# Fitting a minibinder to a luciferase domain-containing protein

How do you cover a patch of aromatic and aliphatic side chains when charged residues lie all around it? Nonpolar surface benefits from burial, while a charge taken from water needs a partner. A site on a luciferase domain-containing protein poses this problem to our 90-residue helical minibinder.

Target sequence: MMEESASEVAKRELLNWPGVTVHDHRFGGLEFRVNGREMGHIHGDELADLPLPKDISRKLIAQGKVSPHHFIPQSGWISYYINGTADIPGLIELFRMQYERMTSYGKKSKSAPATTPVSSAQTP

Starting binder: PSLEFLKDVAIYYIRRMKVDLIEDYNIKGSPDARKLARKVKKTIKKVRNAKSIEEIFDIAGDFTKWYDALSDIVKAKDIRRRRASGEIPQ

A model of the two together, with the target as the first chain:
């Protein structure tokens, strides 16, 4: 109907996160980067692929929320299939986890995400 | 869906795995990063010379096993370094 696609929601949500940019992916679709490094990419509105450390990818696969990557299943890359708008919140959560991992790892106490509520945005 | 297209895809993922390991653990310029770069270069050459899709999967699989072993070493070194600096607890 008039529902937003996964790509439209991802662009709206993720581009609000500090340092995130969107680019055309080489093999089709959209690629999201944080500070120039790829977080993952979305092919059409059906599939997202994200690079993760193997221990994290193994846990997510065991939870049944993601699949091993079709082409390189032992690499830590995972695939998240989108079978309708009900899967979009999980897509955003996956990218948020990746964002927090990529912006916090190696930086221990500085530039913590807004864990303190933003004083200007108490309630929408 | 051609053999040449799959070569391009495999090379893309192999290069991304190199960048990701170097950036995740901030090892640019280290002996481990140089070892990774040499292996990636050799692996890409094998992919370009592959004569079948099956051969591409075999090459990518072998690289992934090797890469996984290196990443474990790099991760362990990073943990030791961060503990020594007080960045994370004992």
């Amino acid at each position: 109907m008039m529902e937003e696609s996964a790509s439209e929601v991802a662009k709206r949500e993720l581009l609000n996160w500090p340092g995130v940019t969107v680019h055309d992916h080489r093999f089709g679709g959209l690629e999201f980067r944080v500070n120039g490094r790829e977080m993952g990419h979305i092919h059409g509105d059906e599939l997202a692929d994200l690079p993760l450390p193997k221990d994290i990818s193994r846990k997510l696969i065991a939870q049944g929320k993601v699949s091993p990557h079709h082409f390189i299943p032992q690499s830590g890359w995972i695939s998240y299939y989108i079978n309708g708008t009900a899967d979009i919140p999980g897509l955003i959560e996956l990218f948020r986890m990746q964002y927090e991992r990529m912006t916090s790892y190696g930086k221990k106490s500085k530039s913590a995400p807004a864990t303190t509520p933003v004083s200007s945005a108490q309630t929408p | 869906p051609s053999l040449e297209f799959l070569k391009d895809v495999a090379i893309y993922y192999i290069r991304r795995m190199k960048v990701d390991l170097i950036e995740d653990y901030n090892i640019k310029g280290s002996p481990d990063a140089r070892k990774l770069a040499r292996k990636v270069k050799k692996t890409i050459k094998k992919v370009r010379n592959a004569k079948s899709i099956e051969e591409i999967f075999d090459i990518a699989g072998d690289f992934t096993k090797w890469y996984d072993a290196l990443s474990d070493i790099v991760k362990a070194k990073d943990i030791r370094r961060r503990r020594a600096s007080g960045e994370i607890p004992q």

Every structure and outcome here is a prediction model's view of the interface, not a laboratory measurement. Each step mutates the running best and is judged against it. Mutations are always in the binder.

## Helix 1 and its surroundings

Problem 1. In which direction does D24P push predicted binding?

Solution. Downward, so the starting design stays. Binder D24, on helix 1, forms salt bridges with target R37 and R101, whereas the variant cannot be placed reliably. Proline removes both the charge and a backbone hydrogen-bond donor, and either loss could matter.

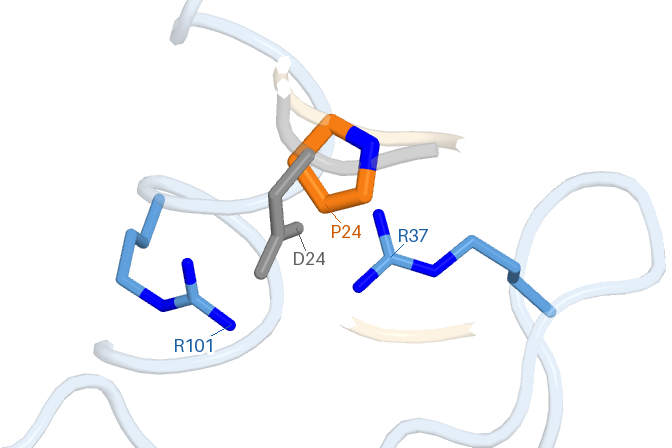
D24P is overlaid on the earlier pose near target R37 and R101, with the old side chain gray, the new one orange and target residues blue. In every panel, a dashed line is a polar contact in that particular model; some don't hold up in repeat predictions, and the text doesn't count them.

Problem 2. Does the Y12I variant gain or lose predicted affinity?

Solution. It loses affinity in the model and is set aside. Binder Y12, also on helix 1, rests against target H25 and F27 and hydrogen-bonds to target E38. With isoleucine the pose becomes uncertain, plausibly because it supplies neither ring nor hydroxyl.

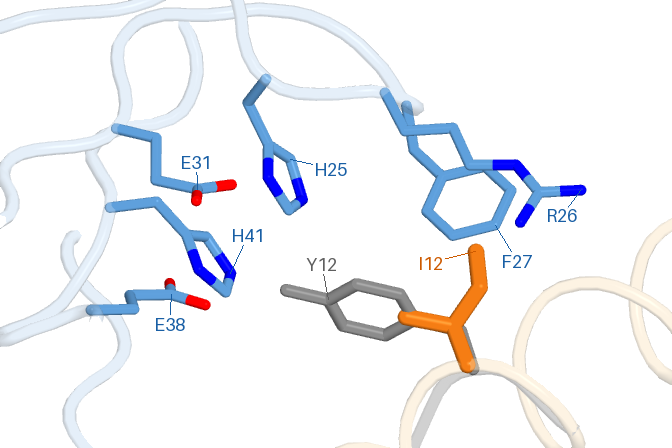
Y12I is overlaid on the earlier pose beside target H25, F27 and E38.

Problem 3. Is the K46L variant expected to bind more or less avidly than the running best?

Solution. About equally, so the mutation is not kept. Neither lysine nor leucine at this helix 2 position makes lasting contact with the target, which probably explains the indifference.

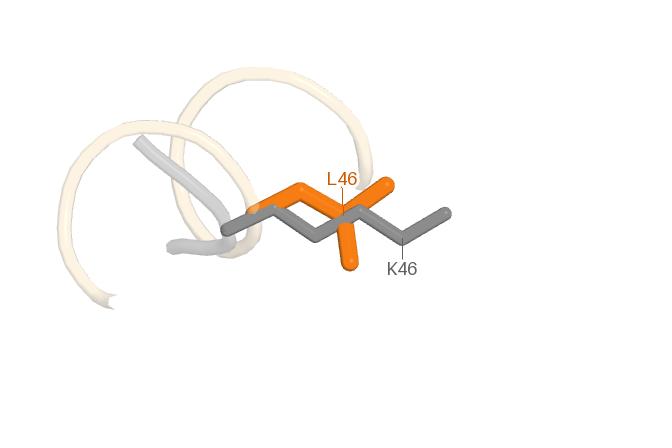
K46L is shown with no target residue near enough to draw.

Problem 4. Consider Y13L+K77E. Does it raise, lower or preserve modelled binding?

Solution. It raises it, giving a new running best. On helix 1, binder Y13 hydrogen-bonds to target H69 and contacts target H69, I72 and W77; leucine retains the last two contacts. Binder position 77, on helix 3, has no steady partner before or after. A better fit for leucine is plausible, but the pair shares the credit.

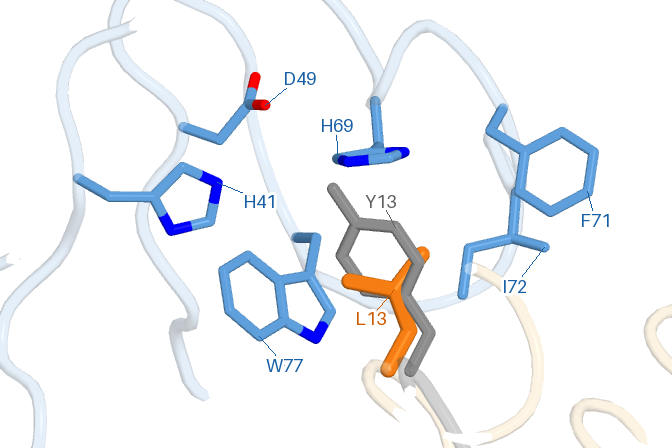
Y13L is shown among target H69, F71, I72 and W77.

Problem 5. Is predicted binding preserved, improved or reduced following L6A?

Solution. Reduced, and leucine stays. Binder L6 lies against target F71 near the start of helix 1. Alanine yields no dependable pose, perhaps because a methyl group covers too little of that ring.

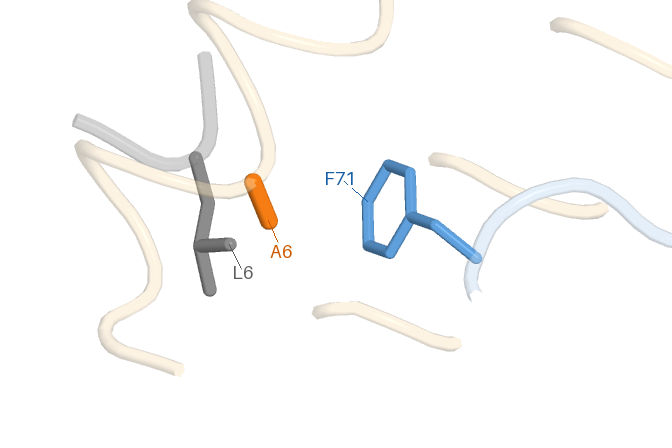
L6A is shown beside target F71.

## The charged border

Problem 6. In which direction does D20N push computed binding?

Solution. Upward, and it is carried forward. Binder D20, on helix 1, gives up a salt bridge with target R37, and the asparagine settles against target P51. Target W77 also gains a backbone hydrogen bond with binder L13 and packing from binder M17. A neutral amide may let the helix seat better, outweighing the lost ion pair.

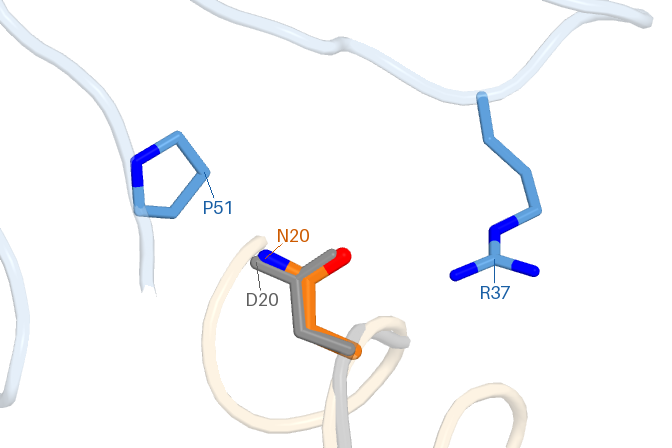
D20N is shown with target R37 and P51.

Problem 7. Does the K75E variant gain or lose modelled affinity?

Solution. It loses, and the running best stands. Binder K75, on helix 3, forms a salt bridge with target D55; glutamate puts two negative charges together instead. In this pose, that repulsion seems to outweigh two other changes: binder L13 reaches target F71, and binder R15 no longer sits near the like-charged target R26.

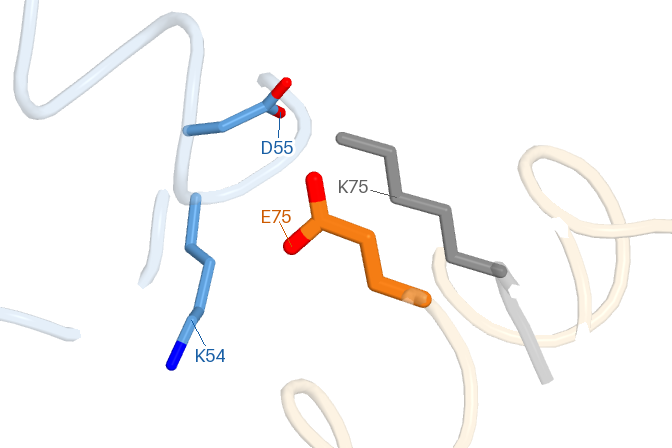
K75E is shown near target K54 and D55.

Problem 8. Should we expect the R16Q variant to bind more or less avidly?

Solution. More avidly, by prediction, and it becomes the running best. Both side chains lean on target W77 from helix 1; the arginine's original salt bridge with target E38 is already absent. The close approach of binder R15 to target R26 disappears, so reduced positive-charge crowding is a possible explanation.

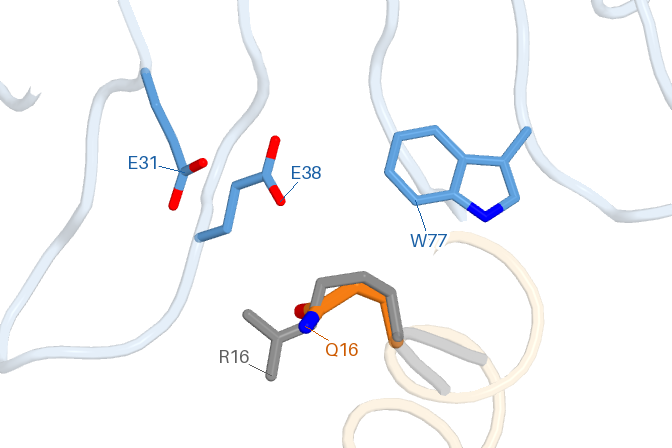
R16Q is shown with target E31, E38 and W77.

## The target's nonpolar loop residues

Problem 9. Consider M17K+A60E. Does it raise, lower or preserve predicted binding?

Solution. It lowers it sharply, and the pair is dropped. Binder M17, on helix 1, contacts target S75 and W77, while binder A60, on helix 3, just grazes target I72. The variant has no trustworthy placement. Two new charges near nonpolar surface may be costly, but this step cannot divide the blame.

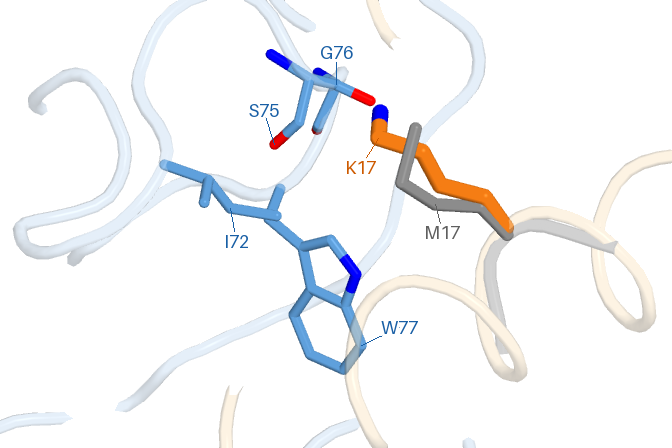
M17K is overlaid on the earlier pose near target I72, S75 and W77.

Problem 10. Is computed binding preserved, improved or reduced following Y12R+M17H?

Solution. Greatly reduced, so neither is kept. Binder Y12 now contacts target H25, F27 and W77 and hydrogen-bonds to target E31 and E38, while binder M17 covers target S75 and W77. Replacing both leaves the pose unresolved, possibly because two supports around the same tryptophan change together.

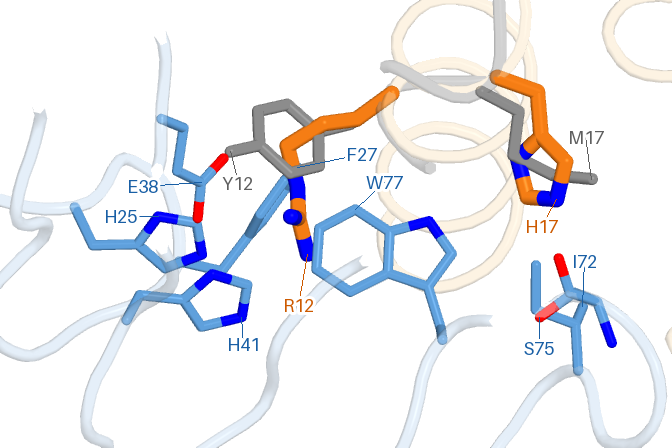
Y12R+M17H is overlaid on the earlier pose among target H25, F27, E38, S75 and W77.

Problem 11. In which direction does A60E alone push modelled binding?

Solution. Downward, and alanine stays. Glutamate presses on target I72, which alanine only brushes, but a carboxylate beside a hydrocarbon probably sheds water without compensation. The loss is smaller than in step 9, suggesting that M17K adds to the damage in that pairing.

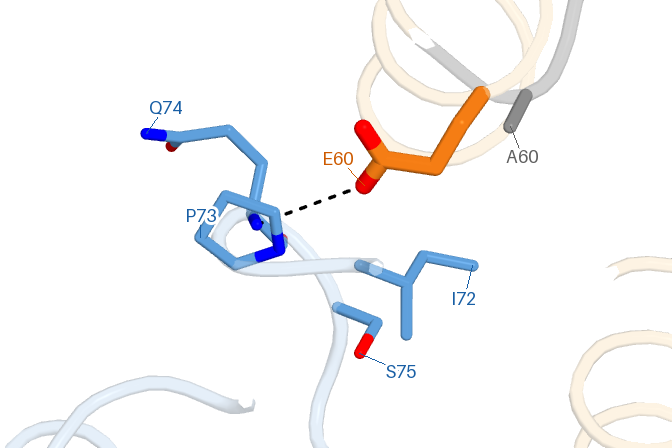
A60E is shown beside target I72, P73, Q74 and S75.

Problem 12. Does the V9I+Y12N variant gain or lose predicted affinity?

Solution. It loses heavily and is discarded. Binder V9, on helix 1, nestles against target F27 and F71, one turn from binder Y12, and no reliable pose survives their replacement. Asparagine lacks tyrosine's reach and ring, and isoleucine might crowd its neighbours; the effects are not separated.

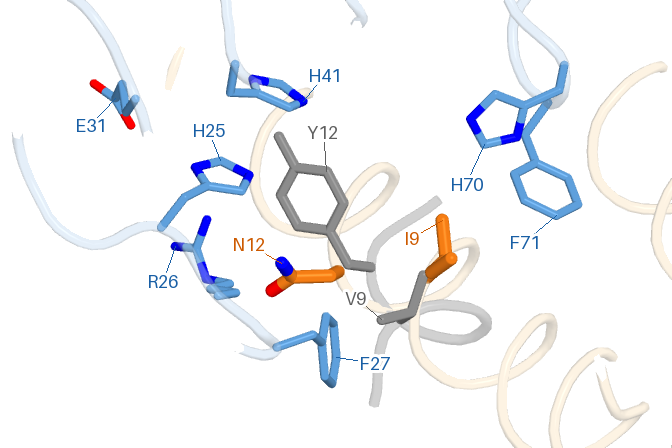
V9I+Y12N is shown with target H25, F27, E31 and F71.

Problem 13. Is the L13T variant predicted to bind more or less avidly?

Solution. Far less avidly, so leucine remains. Binder L13 touches target H69, I72 and W77 and makes a backbone hydrogen bond with the tryptophan. Threonine keeps only target I72. Shorter, polar and branched next to the backbone, it probably fills this space poorly.

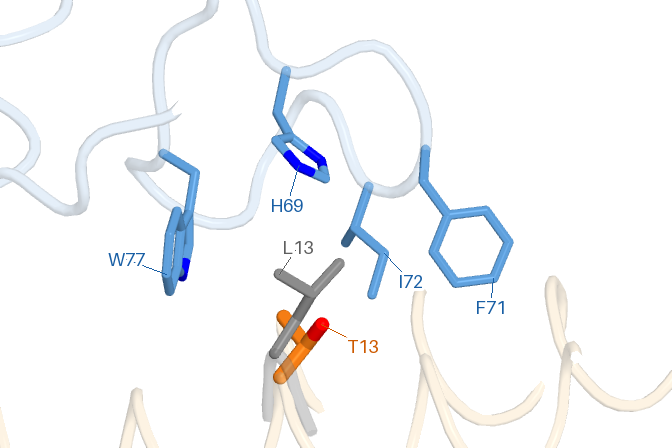
L13T is shown among target H69, F71, I72 and W77.

## Around target R37

Problem 14. Consider N20D+V40A. Does it raise, lower or preserve computed binding?

Solution. It lowers it greatly, and the running best is unchanged. Aspartate restores the salt bridge with target R37, but target W77 loses its backbone hydrogen bond with binder L13 and its contact with binder M17. Binder R15 also approaches target R26 again. This largely mirrors step 6, although V40A, on helix 2 and without steady target contact, could contribute by loosening the binder's fold.

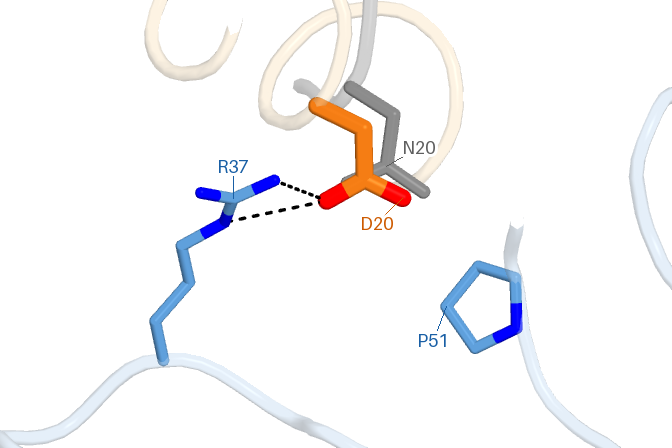
N20D is shown with target R37 and P51.

Problem 15. Is predicted binding preserved, improved or reduced following D24M?

Solution. Much reduced, and aspartate stays. Methionine cannot form the salt bridges with target R37 and R101, and no convincing pose emerges. Unlike proline, it suits a helix, so the two replacements together point to the lost carboxylate.

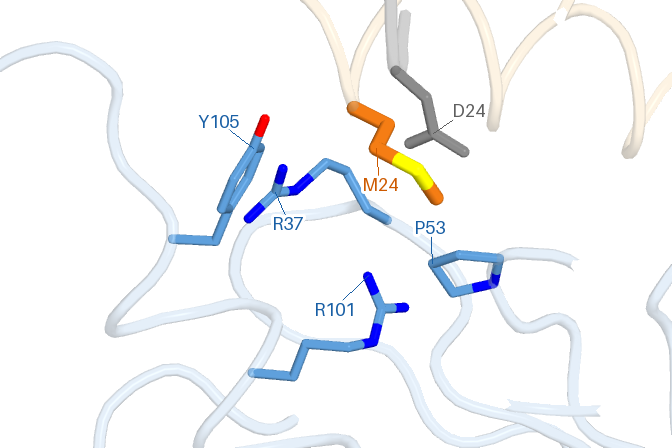
D24M is shown near target R37, R101 and Y105.

## The face formed by helices 1 and 3

Problem 16. In which direction does M17K+K75E push modelled binding?

Solution. Upward, and both mutations join the running best. The pose shifts. Binder K17 keeps contact with target W77 but not S75, and binder E75 has no steady partner, escaping the repulsion of step 7. Target F71 trades binder V9, A10 and F57 for binder P1 and F5, while binder V9 moves onto target I72.

Each mutation has appeared in a losing variant, and neither earns the credit alone. The shifted pose may be what accommodates them.

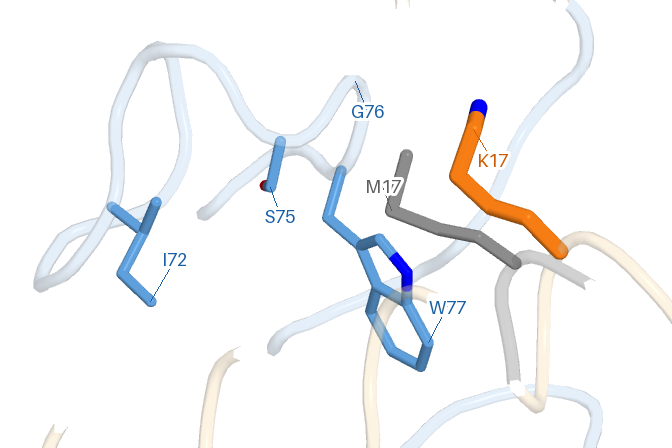
M17K is shown beside target I72, S75 and W77.

Problem 17. Does the L13I+I56V variant gain or lose computed affinity?

Solution. It loses and is not kept. Binder I13 still touches target H69, S75 and W77, but loses target I72 and the backbone hydrogen bond. On helix 3, binder V56 lacks isoleucine's faint contact with target I72.

Elsewhere, binder Y12 loses its bond to target E31, binder K17 leaves target W77, and binder F57 leaves target P73. New contacts from binder L6 to target I72 and from binder K17 to the target S75 backbone apparently fail to compensate. Altered branching may unsettle helix 1, though neither mutation is isolated.

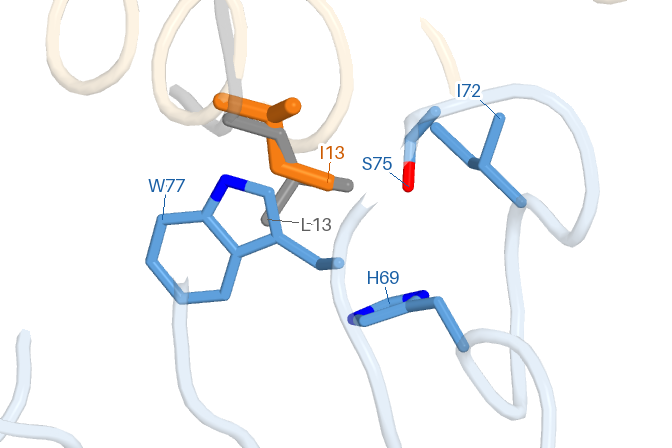
L13I is shown among target H69, I72, S75 and W77.

Problem 18. Would you expect the Y12V+S71Y variant to bind more or less avidly?

Solution. Far less avidly, the model predicts, so the running best stands. Valine cannot reproduce the ring packing of binder Y12 or its hydrogen bonds to target E31 and E38. Binder S71, on helix 3, only skims target K54, and tyrosine adds bulk there. With no credible pose the cause is uncertain, though step 2 casts suspicion on Y12V.

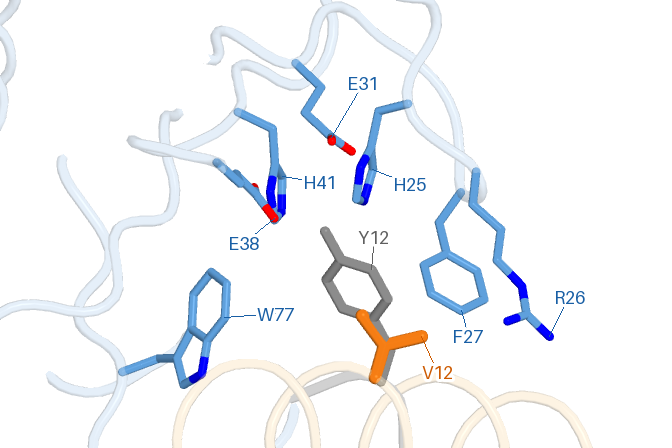
Y12V is overlaid on the earlier pose near target H25, F27, E31, E38 and W77.

## The whole interface

The overall best is the design from step 16, carrying Y13L+R16Q+M17K+D20N+K75E+K77E. It is predicted to bind far better than the starting design, with a confidently modelled interface.

Final binder: PSLEFLKDVAIYLIRQKKVNLIEDYNIKGSPDARKLARKVKKTIKKVRNAKSIEEIFDIAGDFTKWYDALSDIVEAEDIRRRRASGEIPQ

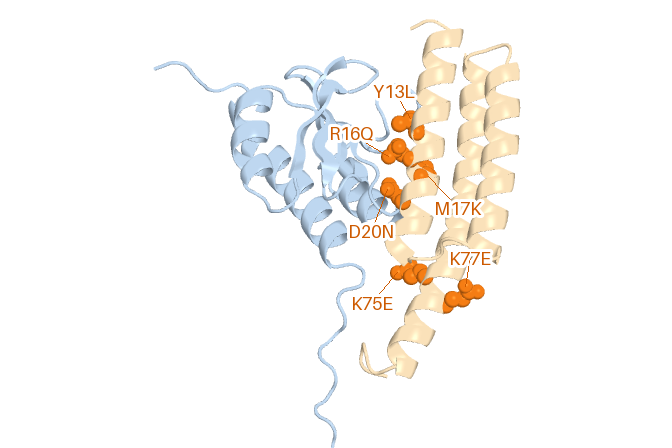
The final complex is shown with the target pale blue, the binder pale orange and side chains that differ from the start as orange spheres.

What, then, does this target want? The predictions favor a helix 1 that presents shaped nonpolar side chains to the target's loops. Keep leucine at binder position 6 for target F71, and at 13 for target H69, I72 and W77. Keep tyrosine at 12, where its ring meets target H25, F27 and W77 and its hydroxyl can reach target E31 and E38. Binder F5, V9 and F57 extend this packing, though none is tested alone.

At the border, the predictions favor aspartate at binder position 24, facing target R37 and R101, but neutral amides at 16 and 20. A salt bridge is therefore not automatically worth keeping. Lysine at binder position 17 and glutamate at 75 are favored here only together, in the shifted pose.

Avoid, on the same computed evidence, shrinking the binder's leucines at 6 and 13, replacing its tyrosine at 12, removing its carboxylate at 24, or exchanging its small alanine at 60 for a glutamate against target I72.